# Editing a helical minibinder against Asp3

The target is the accessory Sec system protein Asp3 from Lactobacillus.

Target sequence: MSLESDNMQSIYWNENCTVFWHGISMADQAKYKSGFSYVGSTVKATGHAYMYGSRIMRRARDDIYFYNGGLPAGSTIYKWDMVYSYATAHAIPSLPLLIPGHRYYFRMLAEADVPDGLFLRLIAYNREDVMVKLQIIRGKSGIFDFPQEASYYTVELVGAGCHEVIFHRIDVQEIQDESEIDQLDFEKMHQENERRRWLAAQVVDSYLGRRE

Starting binder: SEREILKEMAAELLERAINLAKMIKKIRKSGDFSEEIVRRYEMYLRRYLESLEIVLEDVEEEMR

Predicted structure:
């Protein structure tokens, strides 16, 4: 297997919605001491993150601090949907597209204040928006077989009794067989992703700087 | 800042588009997928590229 031909992609808490959503009540401000402001009512009302009573600080693209002392167990902390167009949603695609019938290793890089305090919920849907698979990935990693009949999927970061989370990313790597996992060099693959992102950033900067 | 965030979005969208283009090539080469599925992924790529153009326009407006 060639690591340069691999399609390892990473999922970030970076739909930018948390940066554009801010402002809290005076009572909520007294509870949270970060320089980060947000507006929250419910996850459904405000987008992808659980905003109600939460303090969220984007320290870096891959370093998100989340705190909610009242977070109910089983609550979705963050939900990733398949997004295809910035023009309508003012959000960019956060989830990598997957090939139907292929197998993927998901690897969560996050810390919680409680052991096993986080899990992933993955749901695949067909073209009629009918759920065709629901999978829980407990712990830090697991295999997700993307169904042949699936059209899209969602990922949820779910709290299992935690109140404090540091989220970095979720790595997604296509595999053929479970035995391949021990042979993958995730540090090298991440370094390659960081190099590609750096290059993309250079292209963007060149476009912007050269236009003046 | 708003400009830095928009630049990050543009860079990430460019990465996603490149990965999607590679995926479409892989799908076509395999021969395992219907033309409908291939066209759907190609439509997604077109939308990614259209979105990139809009994000870049937003960045330029923030620079002014």

All structures and binding effects described here come from a prediction model, not from laboratory measurement.

## Helix 1 and the surfaces around it

The first mutant changes binder E to A at position 15, M to I at position 23 and E to R at position 36. Predicted affinity is lower. A15 gives up contact with target R196 and R197, and I23 no longer rests on target L97 and I99. R36 replaces a salt bridge to target R127 with neighboring positive charges. Any of these losses could contribute.

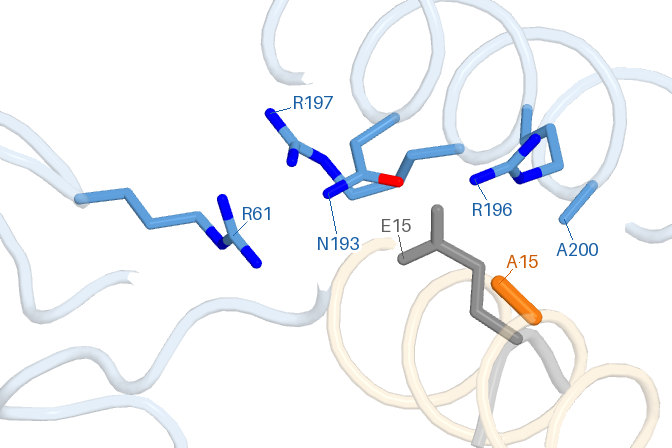
E to A at position 15 near target R196, R197 and A200, with the old side chain gray, the new one orange and target residues blue, as in all close-ups. Throughout, dashed lines are the polar contacts of just the one model drawn; a bond that most other predictions lack is treated as absent in the text.

Mutant 2 has A to Q at position 10, L to S at position 13 and D to W at position 58. It is far less likely to bind, by the model, which cannot place it reliably. In the parent sequence, A10 meets target V204, L13 covers target I92 and P93, and D58 hydrogen-bonds to target Y86. Which edit matters is unclear.

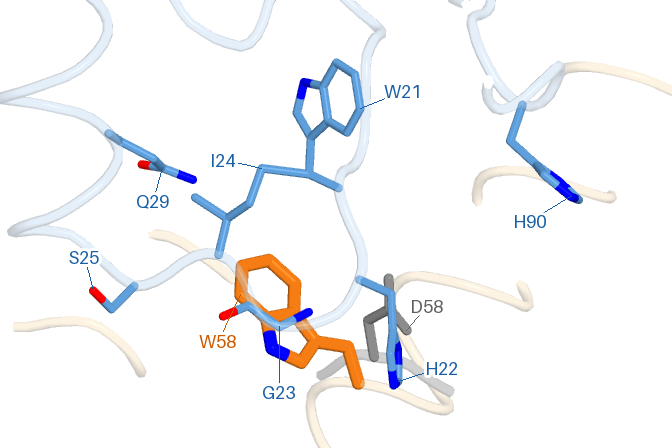
D to W at position 58, with target W21, H22 and H90.

Mutant 3 combines L to I at position 6, A to F at position 11 and E to V at position 60. The set is predicted to be strongly deleterious. I6 loses a faint contact with target Y86, and V60 reaches target R211. F11 touches target A201 and V204 instead of A200 and A201, so the ring may be too bulky to sit where alanine does.

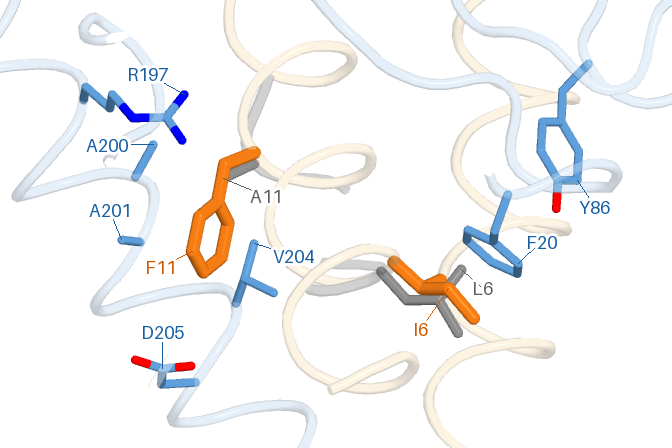
A to F at position 11 and L to I at position 6, with target Y86, A200, A201 and V204.

With L to M at position 6 and L to K at position 13, predicted affinity is much lower. M6 makes no lasting contact, and K13 only grazes target I92 and leaves P93. The binder shifts, breaking its K7 salt bridge to target D205. A charged side chain probably suits this nonpolar patch poorly.

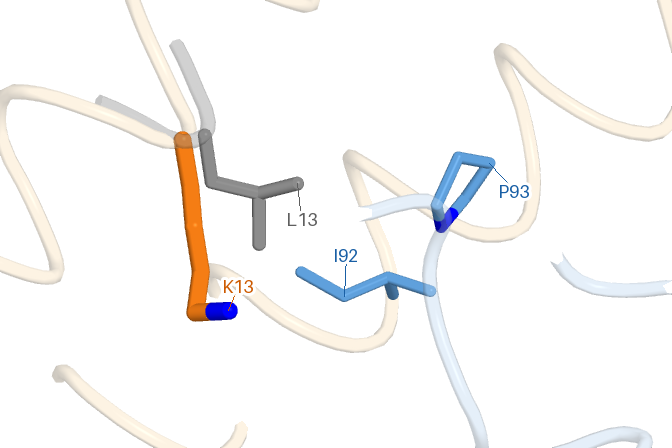
L to K at position 13, beside target I92 and P93.

Mutant 5, M to Y at position 23 with E to D at position 36, is predicted to be deleterious. D36 keeps the salt bridge to target R127, but Y23 loses target L97 and I99. Flexible methionine may fit these side chains better than either a ring or branched isoleucine.

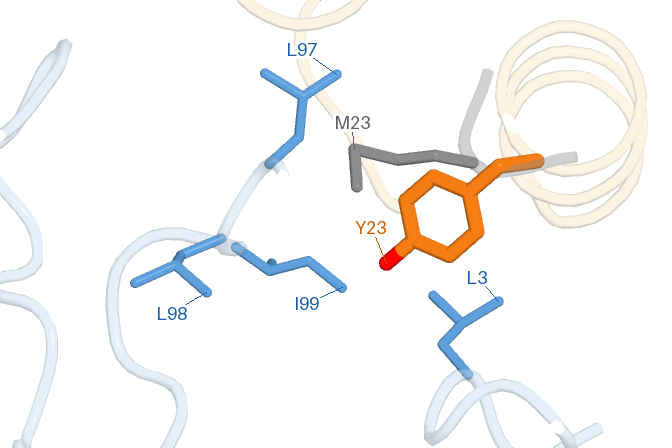
M to Y at position 23, near target L97, L98 and I99.

Next come A to K at position 10, A to L at position 11 and E to D at position 12. The model finds this mutant much less likely to bind. D12 trades a hydrogen bond to target N14 for salt bridges to target R61 and R197. K10 and L11 still touch the target helix, but binder L14 loses A200 and V203 there. The larger side chains may hold the helices apart.

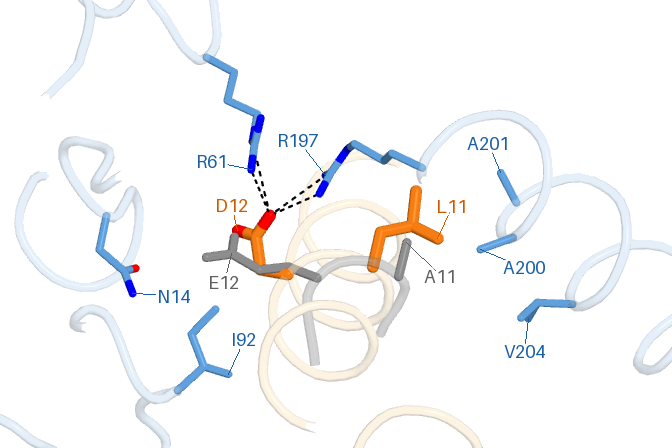
E to D at position 12 and A to L at position 11, with target N14, R61, R197 and A200.

## The ends of helix 1

Mutant 7 carries E to P at position 8 and K to N at position 26. Its predicted affinity is lower. Salt bridges to target R58 and E174 disappear, although N26 hydrogen-bonds to target E4. Proline also lacks the backbone hydrogen that a helix relies on.

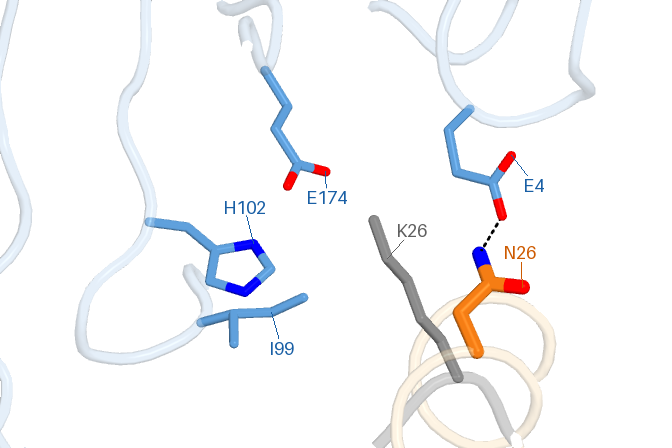
K to N at position 26, near target E4 and E174.

Mutant 8 carries L to A at position 20 and K to R at position 26. The pair is predicted to be beneficial, and this becomes the parent sequence. A20 still touches target L97. R26 keeps the salt bridge to target E174, adds one to D6, hydrogen-bonds to the E4 backbone and lies against I99. Arginine's broad charged group seems suited to this acidic patch, though the smaller A20 may also help.

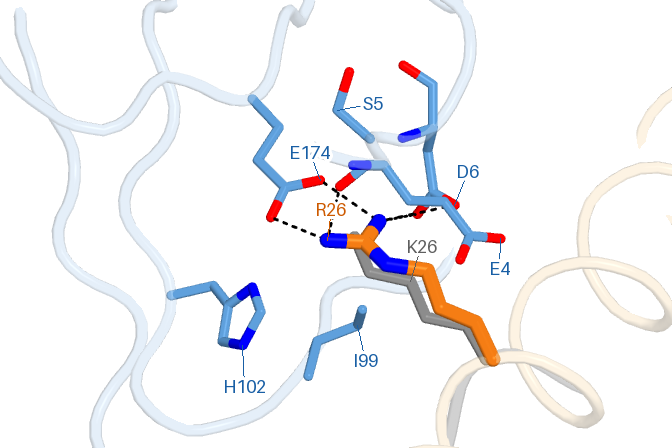
K to R at position 26, among target E4, D6, I99 and E174.

Mutant 9 introduces E to D at position 8, M to K at position 9 and E to R at position 60. Predicted affinity is higher, and all three edits enter the parent sequence. D8 retains the salt bridge to target R58 and gains a backbone hydrogen bond with R197. K9 stays against target I92 while hydrogen-bonding to N16. On helix 2, R60 extends its contact from target L208 to Y207. Their separate contributions are unknown.

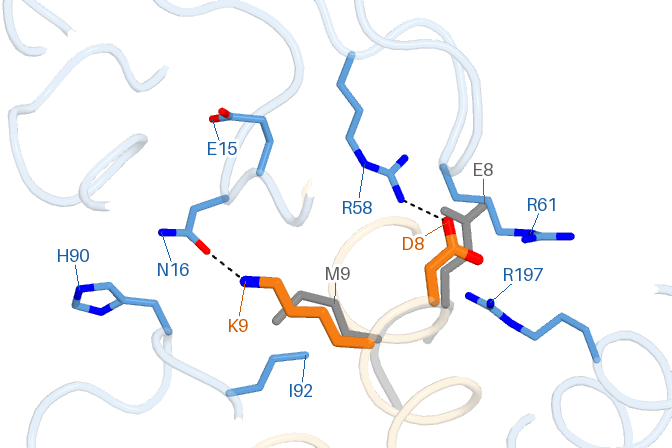
M to K at position 9 and E to D at position 8, with target N16, R58, I92 and R197.

Changing I to E at position 5 and R to M at position 47 makes binding less likely, by the model. I5 nestles against target N16, C17 and R58, whereas E5 hardly reaches that patch. M47 gains contact with target V83, Y84 and P93, apparently too little to compensate.

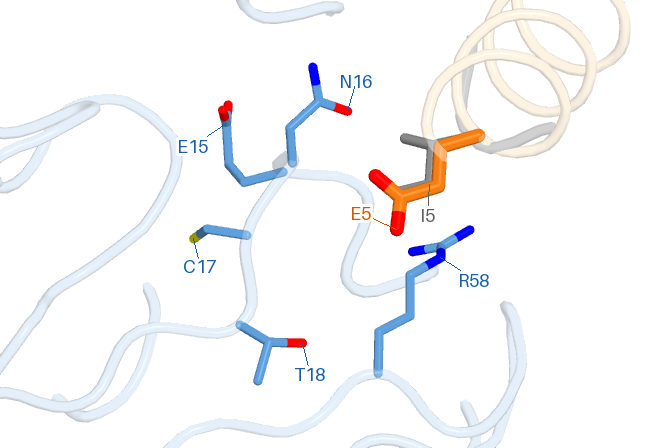
I to E at position 5, beside target N16, C17 and R58.

Mutant 11 has D to R at position 8, A to Q at position 11 and I to E at position 27. The predicted effect is strongly deleterious. R8 puts a positive charge beside target R58, where there was a salt bridge, and Q11 loses target R197 and A200. Position 27 has no stable contact before or after. Repulsion and crowding are both plausible.

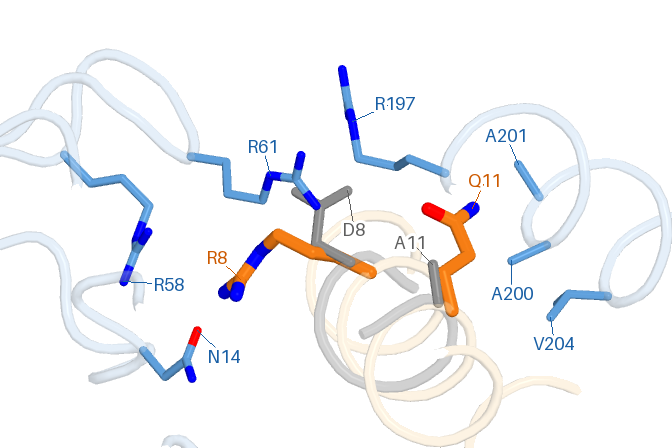
A to Q at position 11 and D to R at position 8, with target R58, R197 and A200.

For D to S at position 8, K to Q at position 9 and R to K at position 16, predicted affinity drops. S8 hydrogen-bonds to target E15 but loses R58, and Q9 loses its hydrogen bond to target N16. Binder R16 hydrogen-bonds to target Q9 and the backbones of S10 and S94, while K16 keeps only the bond to S94.

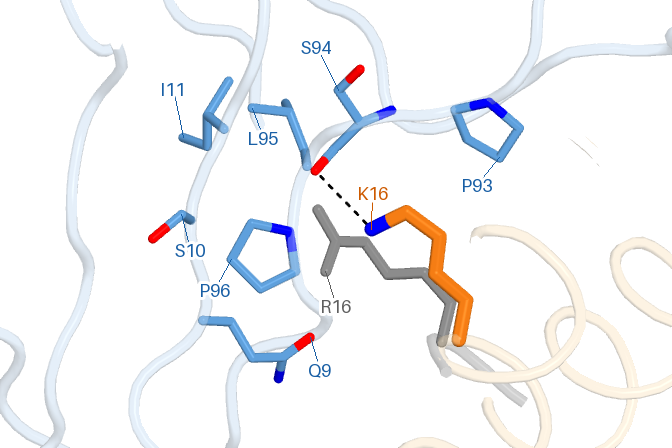
R to K at position 16, near target Q9, S10 and S94.

## Helix 2 and the middle of helix 1

Mutant 13, R to W at position 40 with I to Q at position 54, is predicted to be neutral, so the parent sequence stays. W40 removes a like-charge pairing with target R127 while still touching R127 and S151, and Q54 stays against target Y86. Any gain may be offset by binder Y44 losing its hydrogen bond to target S151.

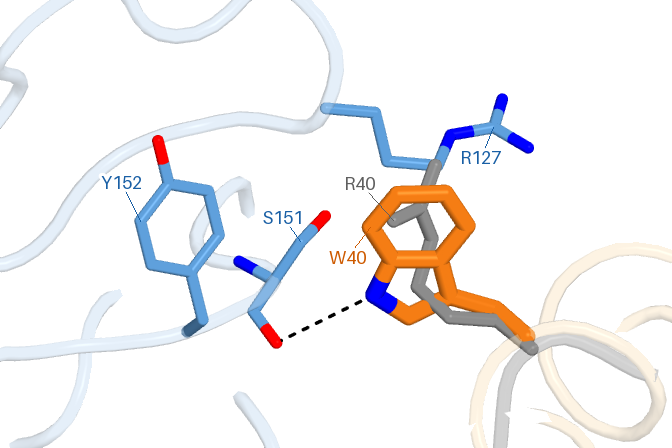
R to W at position 40, beside target R127, S151 and Y152.

With A to L at position 10 and R to L at position 60, the mutant is far less likely to bind, by the model. L60 loses target Y207 and L208. L10 still meets target V204, but binder I5 and K9 lose contacts nearby, suggesting that extra bulk displaces the start of helix 1.

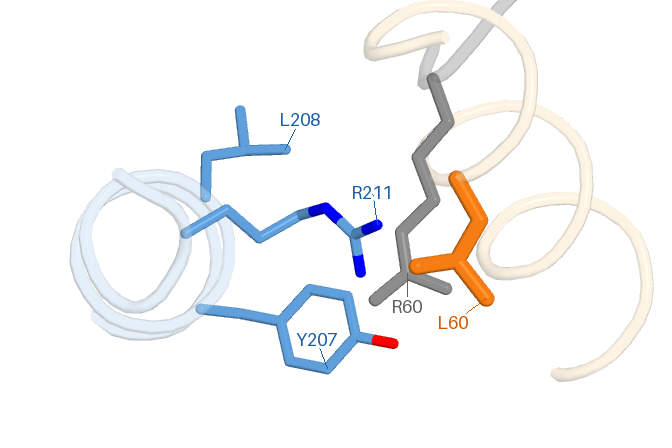
R to L at position 60, near target Y207, L208 and R211.

Mutant 15 pairs D to E at position 32 with I to Q at position 54. Predicted affinity is about the same. Loop position 32 stays clear of the target. Q54 keeps target Y86 and adds a hydrogen bond to the A87 backbone, without evident benefit.

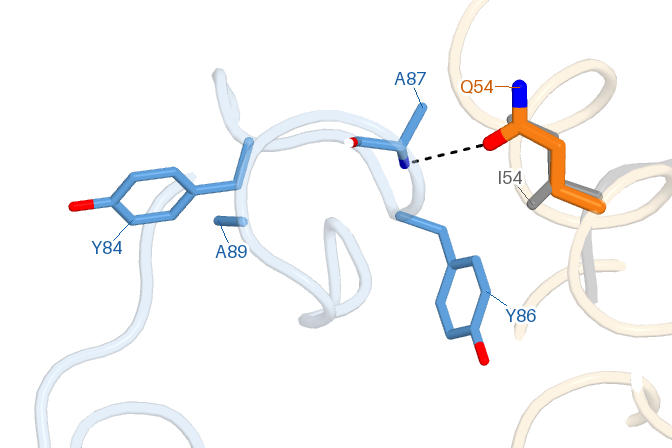
I to Q at position 54, beside target Y86 and A87.

Combining A to T at position 11 with I to Q at position 54 is predicted to be neutral. Q54 behaves as in the previous mutant. T11 preserves alanine's contacts with target R197, A200 and A201, so a modest increase in size seems tolerable here. Neither edit is kept.

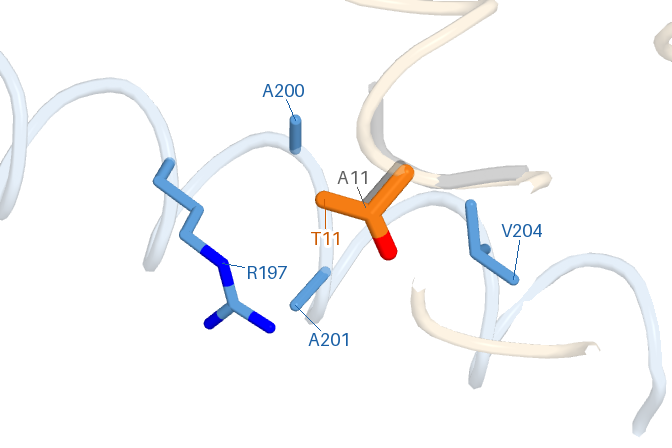
A to T at position 11, facing target R197, A200 and A201.

Mutant 17 makes E to P at position 12 and Y to Q at position 44. Predicted affinity falls sharply. P12 loses target N14 and I92 and probably distorts helix 1. Q44 still touches target M82 and L97 but lacks tyrosine's hydrogen bond to the S151 backbone.

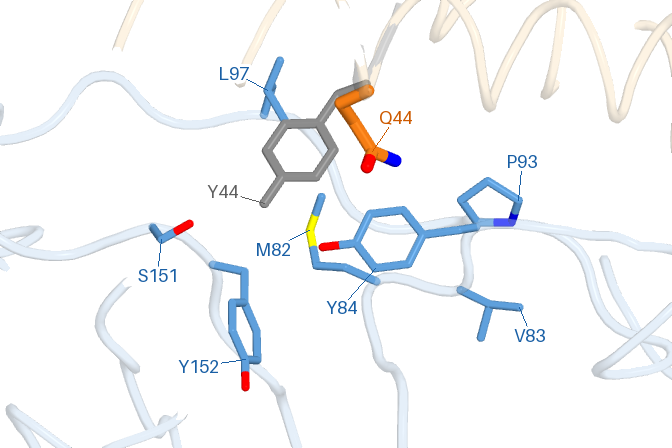
Y to Q at position 44, among target M82, L97 and S151.

Mutant 18, R to K at position 16 with V to A at position 59, is predicted to be deleterious. A59 still touches target L208. K16 hydrogen-bonds to the target L95 backbone but again loses Q9 and S10, suggesting that lysine cannot span arginine's set of partners.

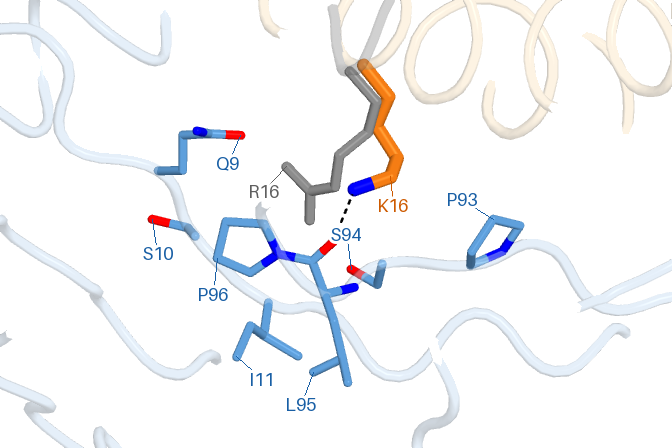
R to K at position 16, with target Q9, S10, S94 and L95.

## The whole interface

The best design is mutant 9, which is far more likely to bind than the starting binder, by the model. It carries E to D at position 8, M to K at position 9, L to A at position 20, K to R at position 26 and E to R at position 60.

Final binder: SEREILKDKAAELLERAINAAKMIKRIRKSGDFSEEIVRRYEMYLRRYLESLEIVLEDVREEMR

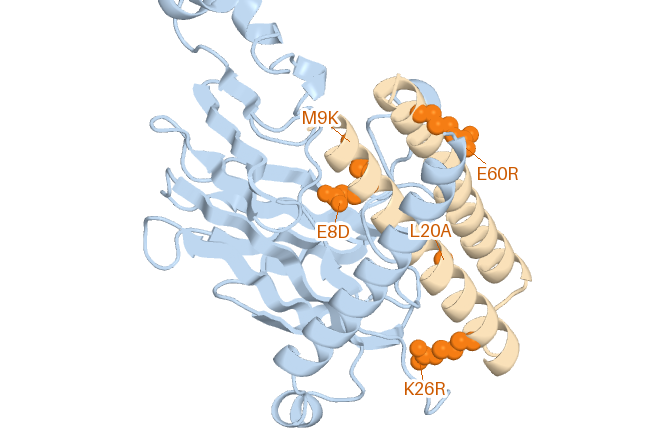
The final complex, with the target pale blue, the binder pale orange and side chains that differ from the start as orange spheres.

Since edits always come in groups, preferences at single positions are inferences. The predictions favor small side chains at binder positions 10 and 11, against target A200, A201 and V204. They favor nonpolar ones at position 5 by target C17, position 13 by I92 and P93, and position 23 by L97 and I99, where methionine fares best.

Among polar contacts, they favor an acid at position 8 for target R58, E12 for target N14, and R16 for target Q9 and the nearby backbone. The best design also uses R26 for target D6 and E174, an acid at position 36 for target R127, Y44 for target S151, and R60 along target Y207 and L208. Positions 32, 40 and 54 appear tolerant of the edits tried.

The predictions argue against bulk at positions 10 and 11, polar residues at position 13, proline within helix 1, and positive charges at positions 8 and 36, which face target arginines.